# Editing an antibody Fv against a DUF4873 domain protein

The target was a DUF4873 domain-containing protein from Actinomycetota, possibly a single domain of it. Its binding site lay mostly on β-strands, with a few loop residues alongside.

Target sequence: MTETMTETYTGPVRVLLTDGAVLTTGQAQLEPDPETGSWRGTLQVLRGTAVAGKALVVDIEIPGGGKGRAQLVPVGEQGDRSYSKVIGLGSRPF

The binder was an antibody Fv, made of heavy-chain (HC) and light-chain (LC) variable domains.

Starting design: VH: QVQLVQSGAEVKKPGSSVKVSCKVSGGTFSNLEINWVRQAPGQGLEWMGRILIIWGFSNYAQKFQGRVTITADESTSTAYMELSSLRSEDTAVYYCARDKPRIGLDIWGQGTMVTVSS VL: DIQMTQSPSSLSASVGDRVTITCQASQDISNDLNWYQHKPGKAPNLLISDASKRQTGVPSRFSGSGSGTHFTFTISSLQPEDIATYYCQHGWQSPYITFGQGTKLEIK

This is the structural model for those sequences.
């Protein structure tokens, strides 16, 4: 591993309740935070979904089945999209 | 090492607008969240808003909604804050800062003094 | 919006004194509270994250504690260079960031 290579994820995700029920899908930008041992990012979902505009604890799942628990913090809406910060609460999914 | 360098001091008349720049060096510009914070003389720190650069999404403190616009230009790695309909109480030092979730506003620009006087 | 109320608004203390500043949040914010030092002519400086985690390079005389709605910031032995205004700030519990009103610290 060199400092010029980063393991980030930008792409589709599933957003699940902690009991495993799928709430919605979205687009995410996710990155590690090696200084704190956590992970973080942002999430874009359609307006009007169960996730939109809500501060929730969820699981974020990427293609290939990696999952990570996160706190969502809504930051607002633009057009047909709702945006949230993603604050990792454990192991990263990517 | 991420560094934030702001544009120079400005003197403005009431009713005009100001646009302060925040040039980023280091890091990956599109992955940053840039926040704008001001301090008027004798006052505390006041958050104005943020931009999520990768999405081109900005949101603002309710006090500034309708007067502030926060944008980014990926080609120049520069974020901007524009405040319109200036009043004397908008005289302040304006800062840009990077937010890092679970850490806070850990990297700040040097500040830009904006003076609004007739 | 989450309101942050600091106490006291200002205080004077002598070099070597223990200084304590408090911050009340209008709702439970868990440990989501950061502390900043702001010296005249400089940008604000992040000292403490998540209520108690001292940032790299911050002297050990600075500490923070608390959770929920009540938080404290302590300087164990005040130094002349600690003249500043100190701010609390919640970081990730709300889409709208707010700072406390600040505590101006002076040396007698």
């Amino acid at each position: 591993m060199t400092e010029t290579m980063t393991e980030t994820y930008t792409g589709p995700v599933r957003v699940l309740l902690t009991d495993g029920a799928v709430l919605t899908t979205g687009q995410a930008q996710l990155e590690p935070d090696p200084e704190t041992g956590s992970w973080r990012g942002t999430l874009q979902v359609l307006r009007g979904t169960a996730v939109a505009g809500k501060a929730l604890v969820v699981d974020i799942e990427i293609p290939g089945g990696g999952k990570g628990r996160a706190q969502l913090v809504p930051v607002g809406e633009q057009g047909d999209r709702s945006y949230s910060k993603v604050i990792g609460l454990g192991s990263r999914p990517f | 090492q991420v560094q934030l360098v702001q544009s120079g001091a400005e003197v403005k008349k009431p009713g005009s607008s100001v646009k302060v720049s925040c040039k980023v060096s280091g890091g990956t510009f599109s992955n940053l969240e840039i926040n704008w914070v001001r301090q008027a003389p004798g006052q505390g720190l006041e958050w104005m808003g943020r931009i999520l650069i990768i999405w081109g999404f900005s949101n603002y403190a309710q006090k500034f909604q309708g007067r502030v616009t926060i944008t980014a230009d990926e080609s120049t790695s520069t974020a901007y804050m524009e405040l319109s309909s200036l009043r004397s109480e908008d005289t302040a030092v304006y800062y840009c800062a990077r937010d890092k979730p679970r850490i806070g506003l850990d990297i700040w620009g040097q500040g830009t003094m904006v003076t609004v006087s007739s | 919006d989450i309101q942050m109320t600091q106490s006291p608004s200002s205080l004077s203390a002598s070099v070597g004194d223990r200084v304590t500043i408090t911050c009340q949040a209008s709702q439970d914010i868990s440990n989501d509270l950061n502390w900043y030092q702001h010296k005249p002519g400089k940008a604000p400086n992040l000292l403490i994250s998540d209520a108690s985690k001292r940032q790299t390079g911050v002297p050990s005389r600075f500490s923070g504690s608390g959770s929920g709605t009540h938080f404290t910031f302590t300087i164990s032995s005040l130094q002349p260079e600690d003249i500043a205004t100190y701010y609390c700030q919640h970081g990730w519990q709300s889409p709208y960031i707010t700072f406390g009103q600040g505590t101006k610290l002076e040396i007698k």

Numbering runs sequentially along each chain. All structures and binding effects described here were computed rather than measured.

At the start, CDR-H2 lay against the target's strands, HC Glu33 and Asp99 formed salt bridges with target Lys85, and CDR-H3 and CDR-L3 met at target Ile87. Each variant was built from, and compared with, the best design so far.

## Glycine in place of LC Pro95

LC Pro95, in CDR-L3, rested against target Pro74 and Val75. With glycine there, the modelled interface improved, and the edit was kept.

Glycine only grazed those residues, but HC Asn31 now met target Gln29, and the HC Gly56 backbone hydrogen-bonded to target Gln78. Removing the rigid ring may have let the Fv settle differently.

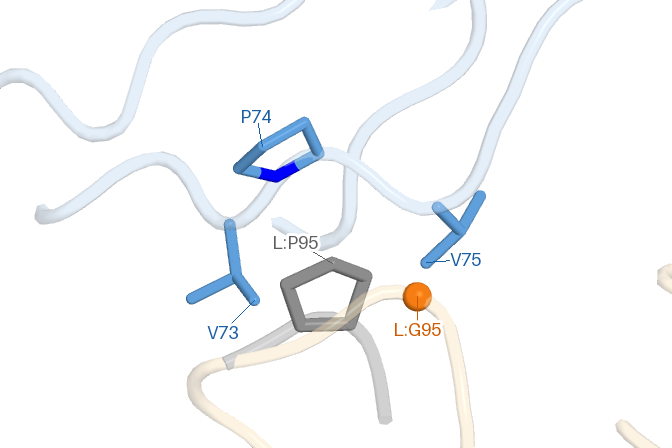
Glycine (orange) in place of LC Pro95 (gray), with target Val73, Pro74 and Val75 (blue). Throughout, dashed lines are the polar contacts of just the one model drawn; the discussion ignores those that don't recur across predictions.

## Asparagine in place of HC Trp55, tyrosine in place of HC Lys100

In CDR-H2, HC Trp55 covered target Gln27, Ala28, Gln44 and Tyr83 and hydrogen-bonded to Thr42. In CDR-H3, HC Lys100 paired with target Glu35 while lying against the similarly charged Arg40. Together, the edits were predicted to weaken binding greatly, and both were dropped.

The Fv could not be placed reliably. Losing the broad indole ring, the salt bridge or both might have been responsible.

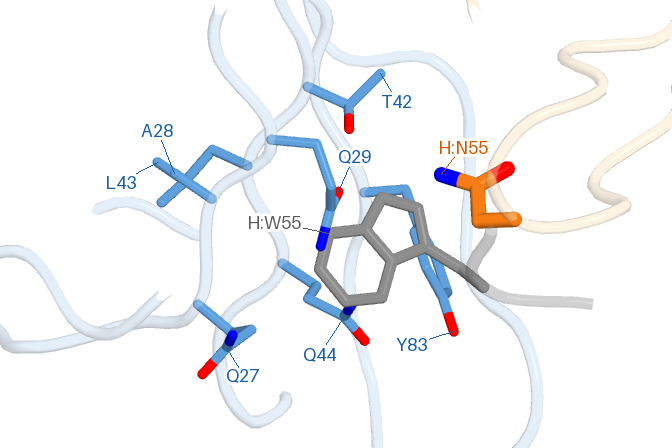
Asparagine in place of HC Trp55, with target Gln27, Thr42, Gln44 and Tyr83.

## Threonine in place of HC Phe57

HC Phe57, in CDR-H2, lay along target Val75 through Gln78 and against Tyr83. With threonine, the modelled interface deteriorated sharply, so phenylalanine stayed.

No dependable binding arrangement emerged. A flat ring can cover the backbone exposed at a glycine such as target Gly76, which short, branched threonine probably could not.

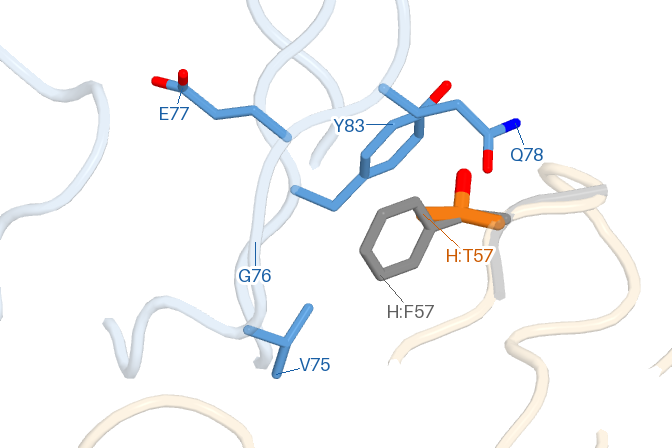
Threonine in place of HC Phe57, overlaid on the earlier pose, with target Val75 through Gln78 and Tyr83.

## Leucine in place of HC Trp55

This edit replaced only the indole that spanned target Gln27, Ala28, Gln44 and Tyr83 and bonded to Thr42. Predicted binding weakened greatly, and the variant was discarded.

Its position on the target was uncertain. Hydrophobicity alone seemed insufficient, as leucine has neither a broad face nor a side-chain hydrogen-bond donor.

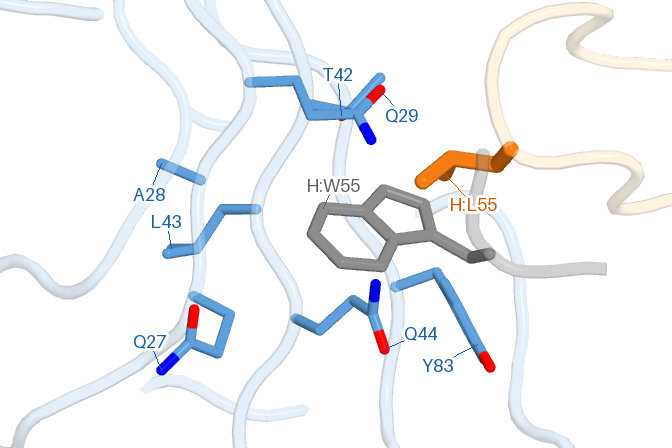
Leucine in place of HC Trp55, with target Gln27, Thr42, Gln44 and Tyr83.

## Glutamine in place of HC Ser58

HC Ser58, in CDR-H2, only brushed target Gln78. Glutamine made the modelled interface deteriorate severely and was rejected.

The complex had no trustworthy geometry, a result that serine's marginal contact did not explain. A larger side chain may have disturbed the loop carrying HC Phe57.

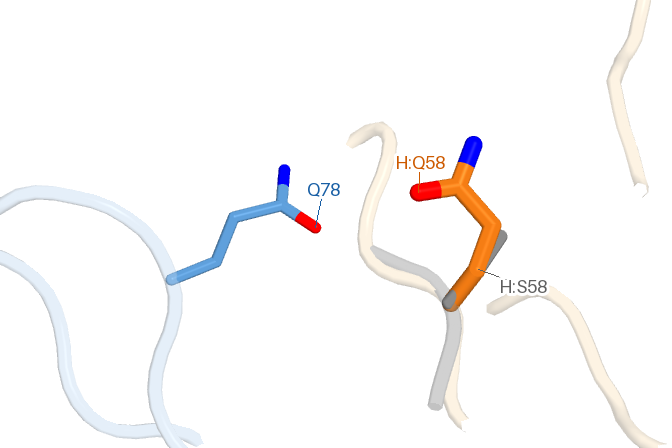
Glutamine in place of HC Ser58, with target Gln78.

## Lysine in place of HC Arg102

HC Arg102, in CDR-H3, leaned on target Ile87. Lysine left predicted binding essentially unchanged, and arginine was retained.

Lysine made the same contact, while HC Arg98 came near the like charge of target Arg40. Either long aliphatic stem apparently served against isoleucine.

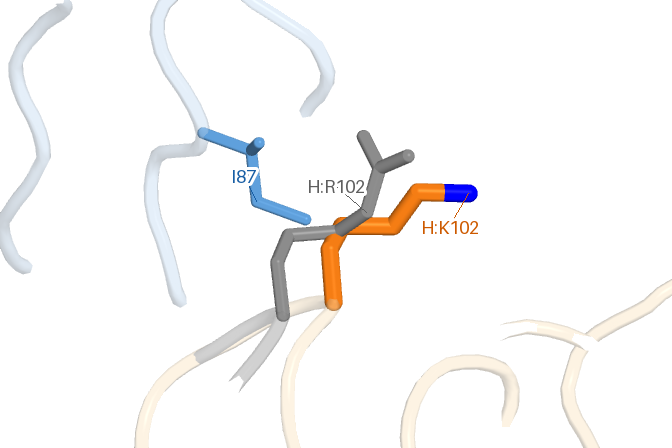
Lysine in place of HC Arg102, with target Ile87.

## Asparagine in place of LC Gly95

LC Gly95 had little contact with target Pro74 and Val75. Asparagine was predicted to weaken binding, so glycine remained.

Asparagine did press against target Val75. Since both it and proline touched more yet fared worse than glycine, small size or backbone freedom probably mattered more here than contact.

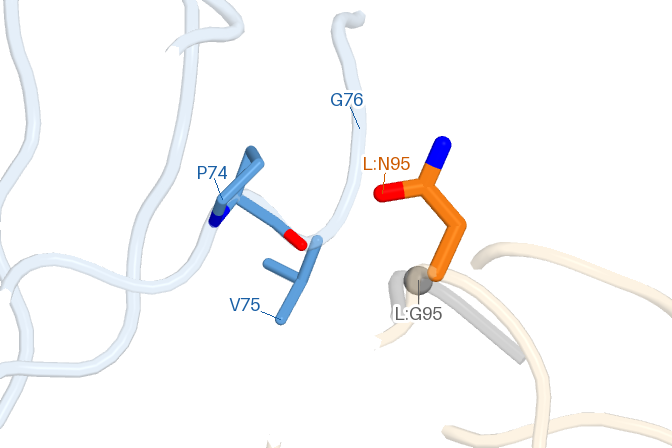
Asparagine in place of LC Gly95, with target Pro74, Val75 and Gly76.

## Asparagine in place of HC Phe57

A small amide replaced the ring covering target Val75 through Gln78 and Tyr83. The modelled interface deteriorated greatly, and the edit was dropped.

As with threonine, the Fv's placement became unreliable, suggesting that small polar groups could not substitute for this wide nonpolar surface.

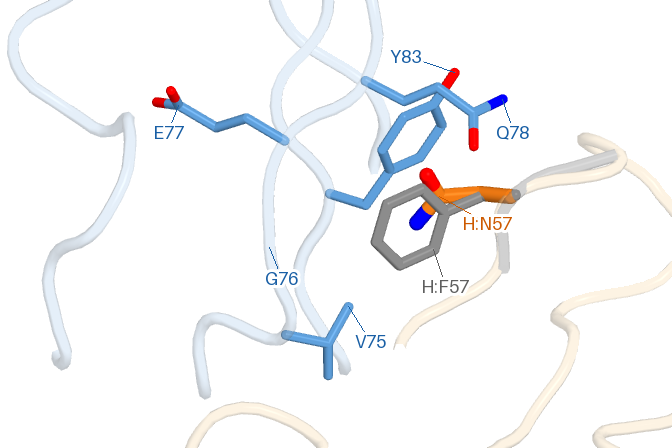
Asparagine in place of HC Phe57, overlaid on the earlier pose, with target Val75 through Gln78 and Tyr83.

## Tyrosine in place of LC Trp92

LC Trp92, in CDR-L3, contacted target Val73 and Ile87. Tyrosine was predicted to strengthen binding and joined the best design so far.

It kept only the Ile87 contact, so the contacts did not explain the gain. The smaller aromatic ring may have fitted this hydrophobic patch more easily.

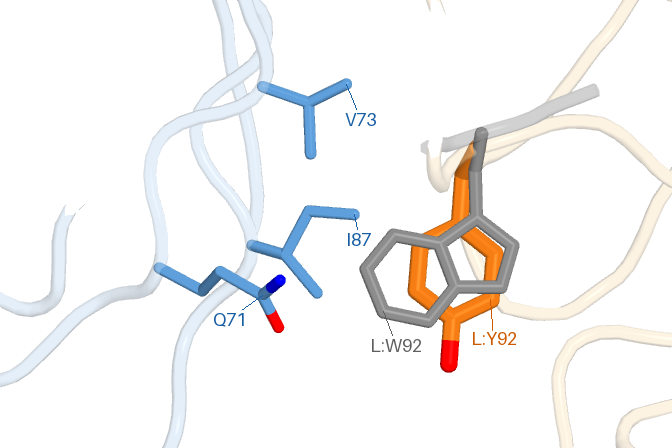
Tyrosine in place of LC Trp92, with target Gln71, Val73 and Ile87.

## Lysine in place of HC Arg102, alongside LC Tyr92

HC Arg102 still rested on target Ile87, now shared with LC Tyr92. With lysine, the modelled interface again held steady, and the edit was not adopted.

The Ile87 contact persisted, suggesting that arginine's guanidinium group offered no special advantage.

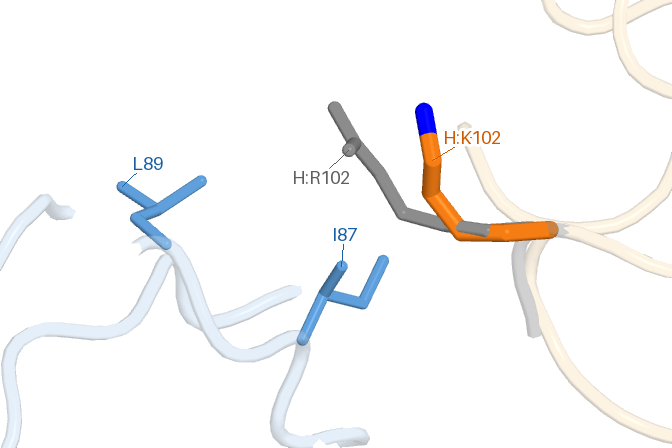
Lysine in place of HC Arg102, with target Ile87 and Leu89.

## Serine in place of HC Trp55

Serine put a small hydroxyl where the indole had bonded to target Thr42 and covered the surrounding strands. Predicted binding weakened drastically, so tryptophan stayed.

No convincing bound arrangement was found. Serine can hydrogen-bond, but it probably lacked both the reach and the surface of tryptophan.

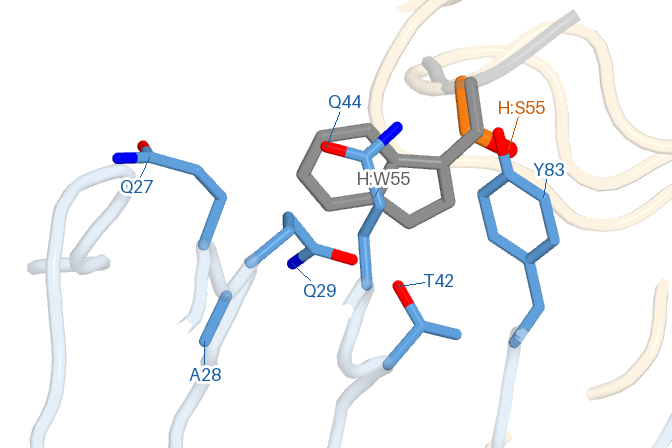
Serine in place of HC Trp55, overlaid on the earlier pose, with target Gln27, Thr42 and Tyr83.

## Asparagine in place of HC Arg50

HC Arg50, in CDR-H2, sat close to another positive charge, target Lys85. With neutral asparagine, the modelled interface deteriorated severely, and arginine was kept.

The Fv's orientation became uncertain, which removing a repulsion would not explain. Arginine may have supported nearby binder residues, perhaps the acidic pair holding target Lys85.

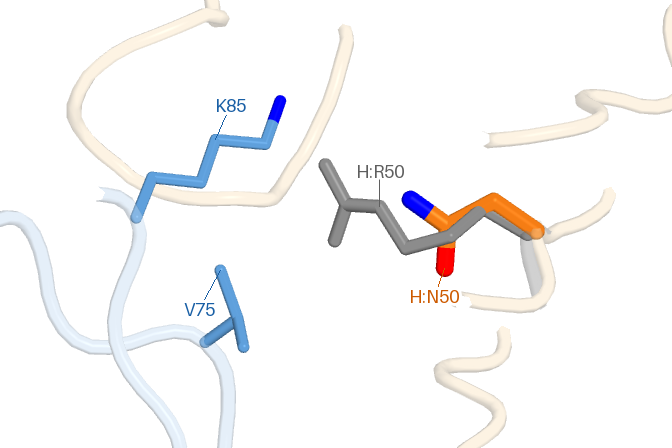
Asparagine in place of HC Arg50, overlaid on the earlier pose, with target Val75 and Lys85.

## Arginine in place of LC Gln55

LC Gln55, in CDR-L2, had no consistent partner on the target. Arginine improved the modelled interface and was carried forward.

It formed a salt bridge with Glu35 in a target loop, while HC Lys100 switched from that glutamate to target Glu31. Pairing both acidic residues likely produced the gain.

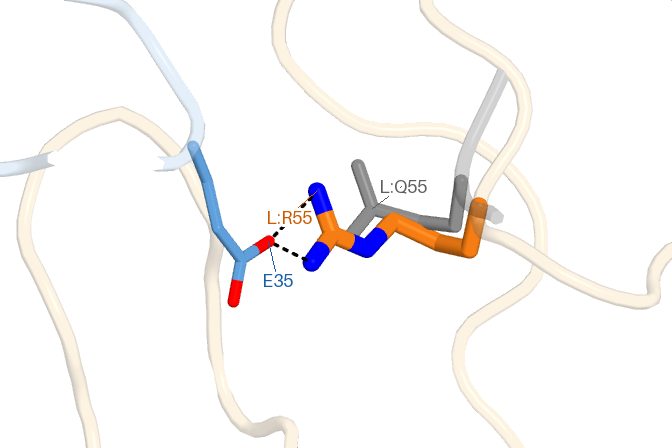
Arginine in place of LC Gln55, with target Glu35.

## Valine in place of HC Ile54, glycine in place of LC Arg55

HC Ile54, in CDR-H2, touched target Gln29, and LC Arg55 paired with target Glu35. The combination was predicted to weaken binding and was set aside.

Valine still reached Gln29, but glycine made no lasting contact, and HC Lys100 returned from target Glu31 to Glu35. Lost charge pairing was a plausible cause, although neither edit was tested alone.

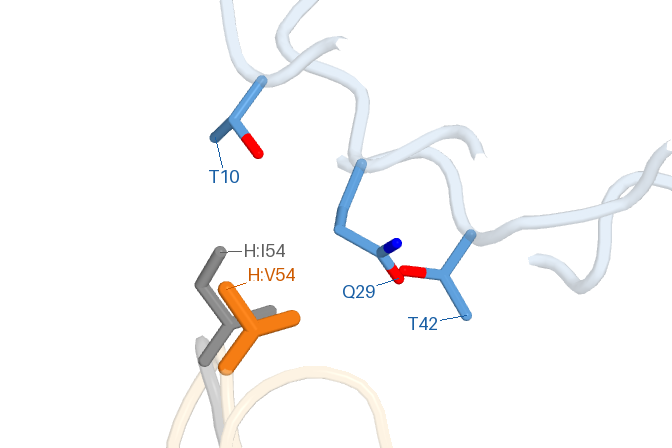
Valine in place of HC Ile54, with target Thr10, Gln29 and Thr42.

## Leucine in place of HC Pro101, lysine in place of HC Arg102

In CDR-H3, HC Pro101 lay against target Arg40 and Ile87, and HC Arg102 against Ile87. The modelled interface improved, and both edits entered the best design so far.

Both positions kept their contacts, and leucine also reached target Lys85. HC Arg50 settled against target Val75, while HC Asn59 lost its hydrogen bond to that residue's backbone and HC Lys100 lost its bridge to target Glu31. Because lysine alone had been neutral earlier, leucine's longer nonpolar reach seemed the likelier cause, though a joint effect remained possible.

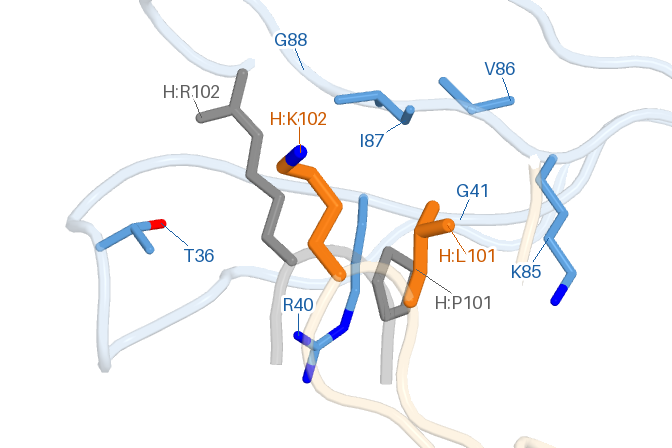
Leucine in place of HC Pro101 and lysine in place of HC Arg102, with target Arg40, Lys85 and Ile87.

## Threonine in place of HC Ser58

By now, the HC Ser58 backbone hydrogen-bonded to target Gln78. Threonine weakened predicted binding and was not retained.

It kept that bond and added a side-chain bond to Gln78. HC Asn59 regained its bond to target Val75 and HC Ile103 met target Glu35, but HC Arg50 left Val75. These contacts did not readily explain the decline; the extra methyl group may have strained the loop.

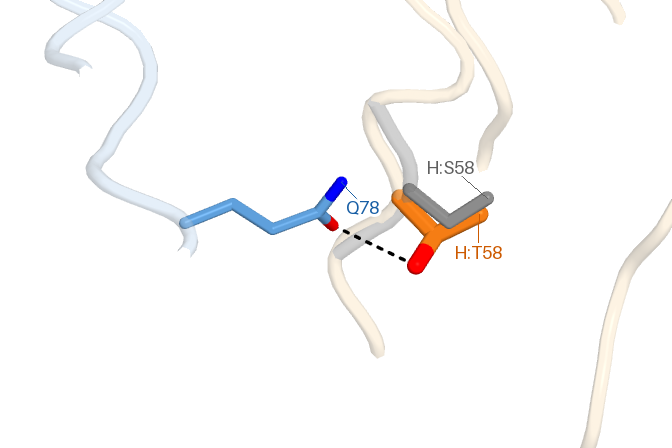
Threonine in place of HC Ser58, with target Gln78.

## Proline in place of HC Ser58

Proline closed a ring onto the backbone that had bonded to target Gln78. The modelled interface deteriorated greatly, and serine stayed.

The complex could not be modelled with confidence. Proline lacks an amide hydrogen and restricts backbone angles, so it probably disrupted the local shape or bonding.

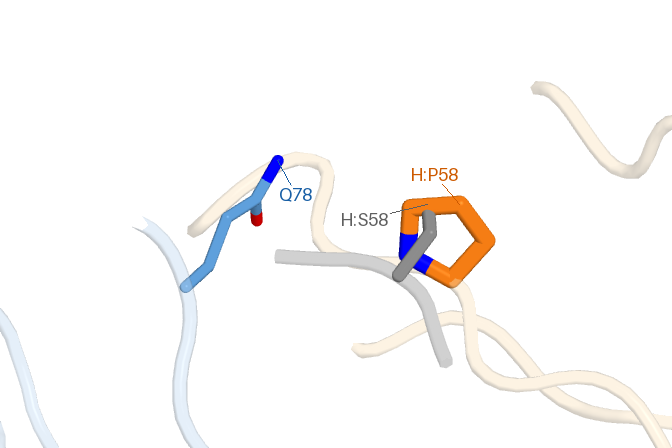
Proline in place of HC Ser58, with target Gln78.

## The resulting design

The best design overall carried glycine in place of LC Pro95, tyrosine in place of LC Trp92, arginine in place of LC Gln55, leucine in place of HC Pro101 and lysine in place of HC Arg102. Its interface was confidently modelled, and its predicted binding was far stronger than at the start.

Final design: VH: QVQLVQSGAEVKKPGSSVKVSCKVSGGTFSNLEINWVRQAPGQGLEWMGRILIIWGFSNYAQKFQGRVTITADESTSTAYMELSSLRSEDTAVYYCARDKLKIGLDIWGQGTMVTVSS VL: DIQMTQSPSSLSASVGDRVTITCQASQDISNDLNWYQHKPGKAPNLLISDASKRRTGVPSRFSGSGSGTHFTFTISSLQPEDIATYYCQHGYQSGYITFGQGTKLEIK

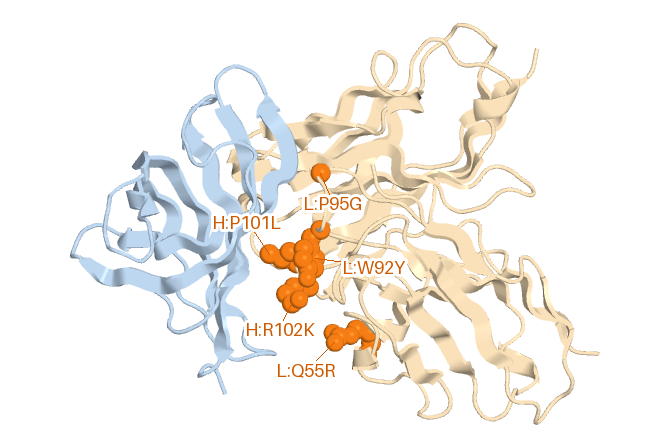
The final complex, with the target pale blue, the binder pale orange and side chains differing from the start as orange spheres.

## What this target wanted from a binder

The predictions favored large aromatic side chains on the target's strands: HC Trp55 around target Thr42, and HC Phe57 along target Val75 through Gln78. Around target Ile87, they favored LC Tyr92 and HC Leu101 with Lys102, although arginine and lysine had been interchangeable at HC position 102 in earlier designs.

They also favored complementary charges, with HC Glu33 and Asp99 facing target Lys85 and LC Arg55 facing target Glu35. Small residues did best at HC position 58 (serine) and LC position 95 (glycine).

The edits to avoid, by these predictions, were shrinking either CDR-H2 aromatic, enlarging those small residues, and putting asparagine in place of HC Arg50, despite that arginine's apparent charge conflict with the target.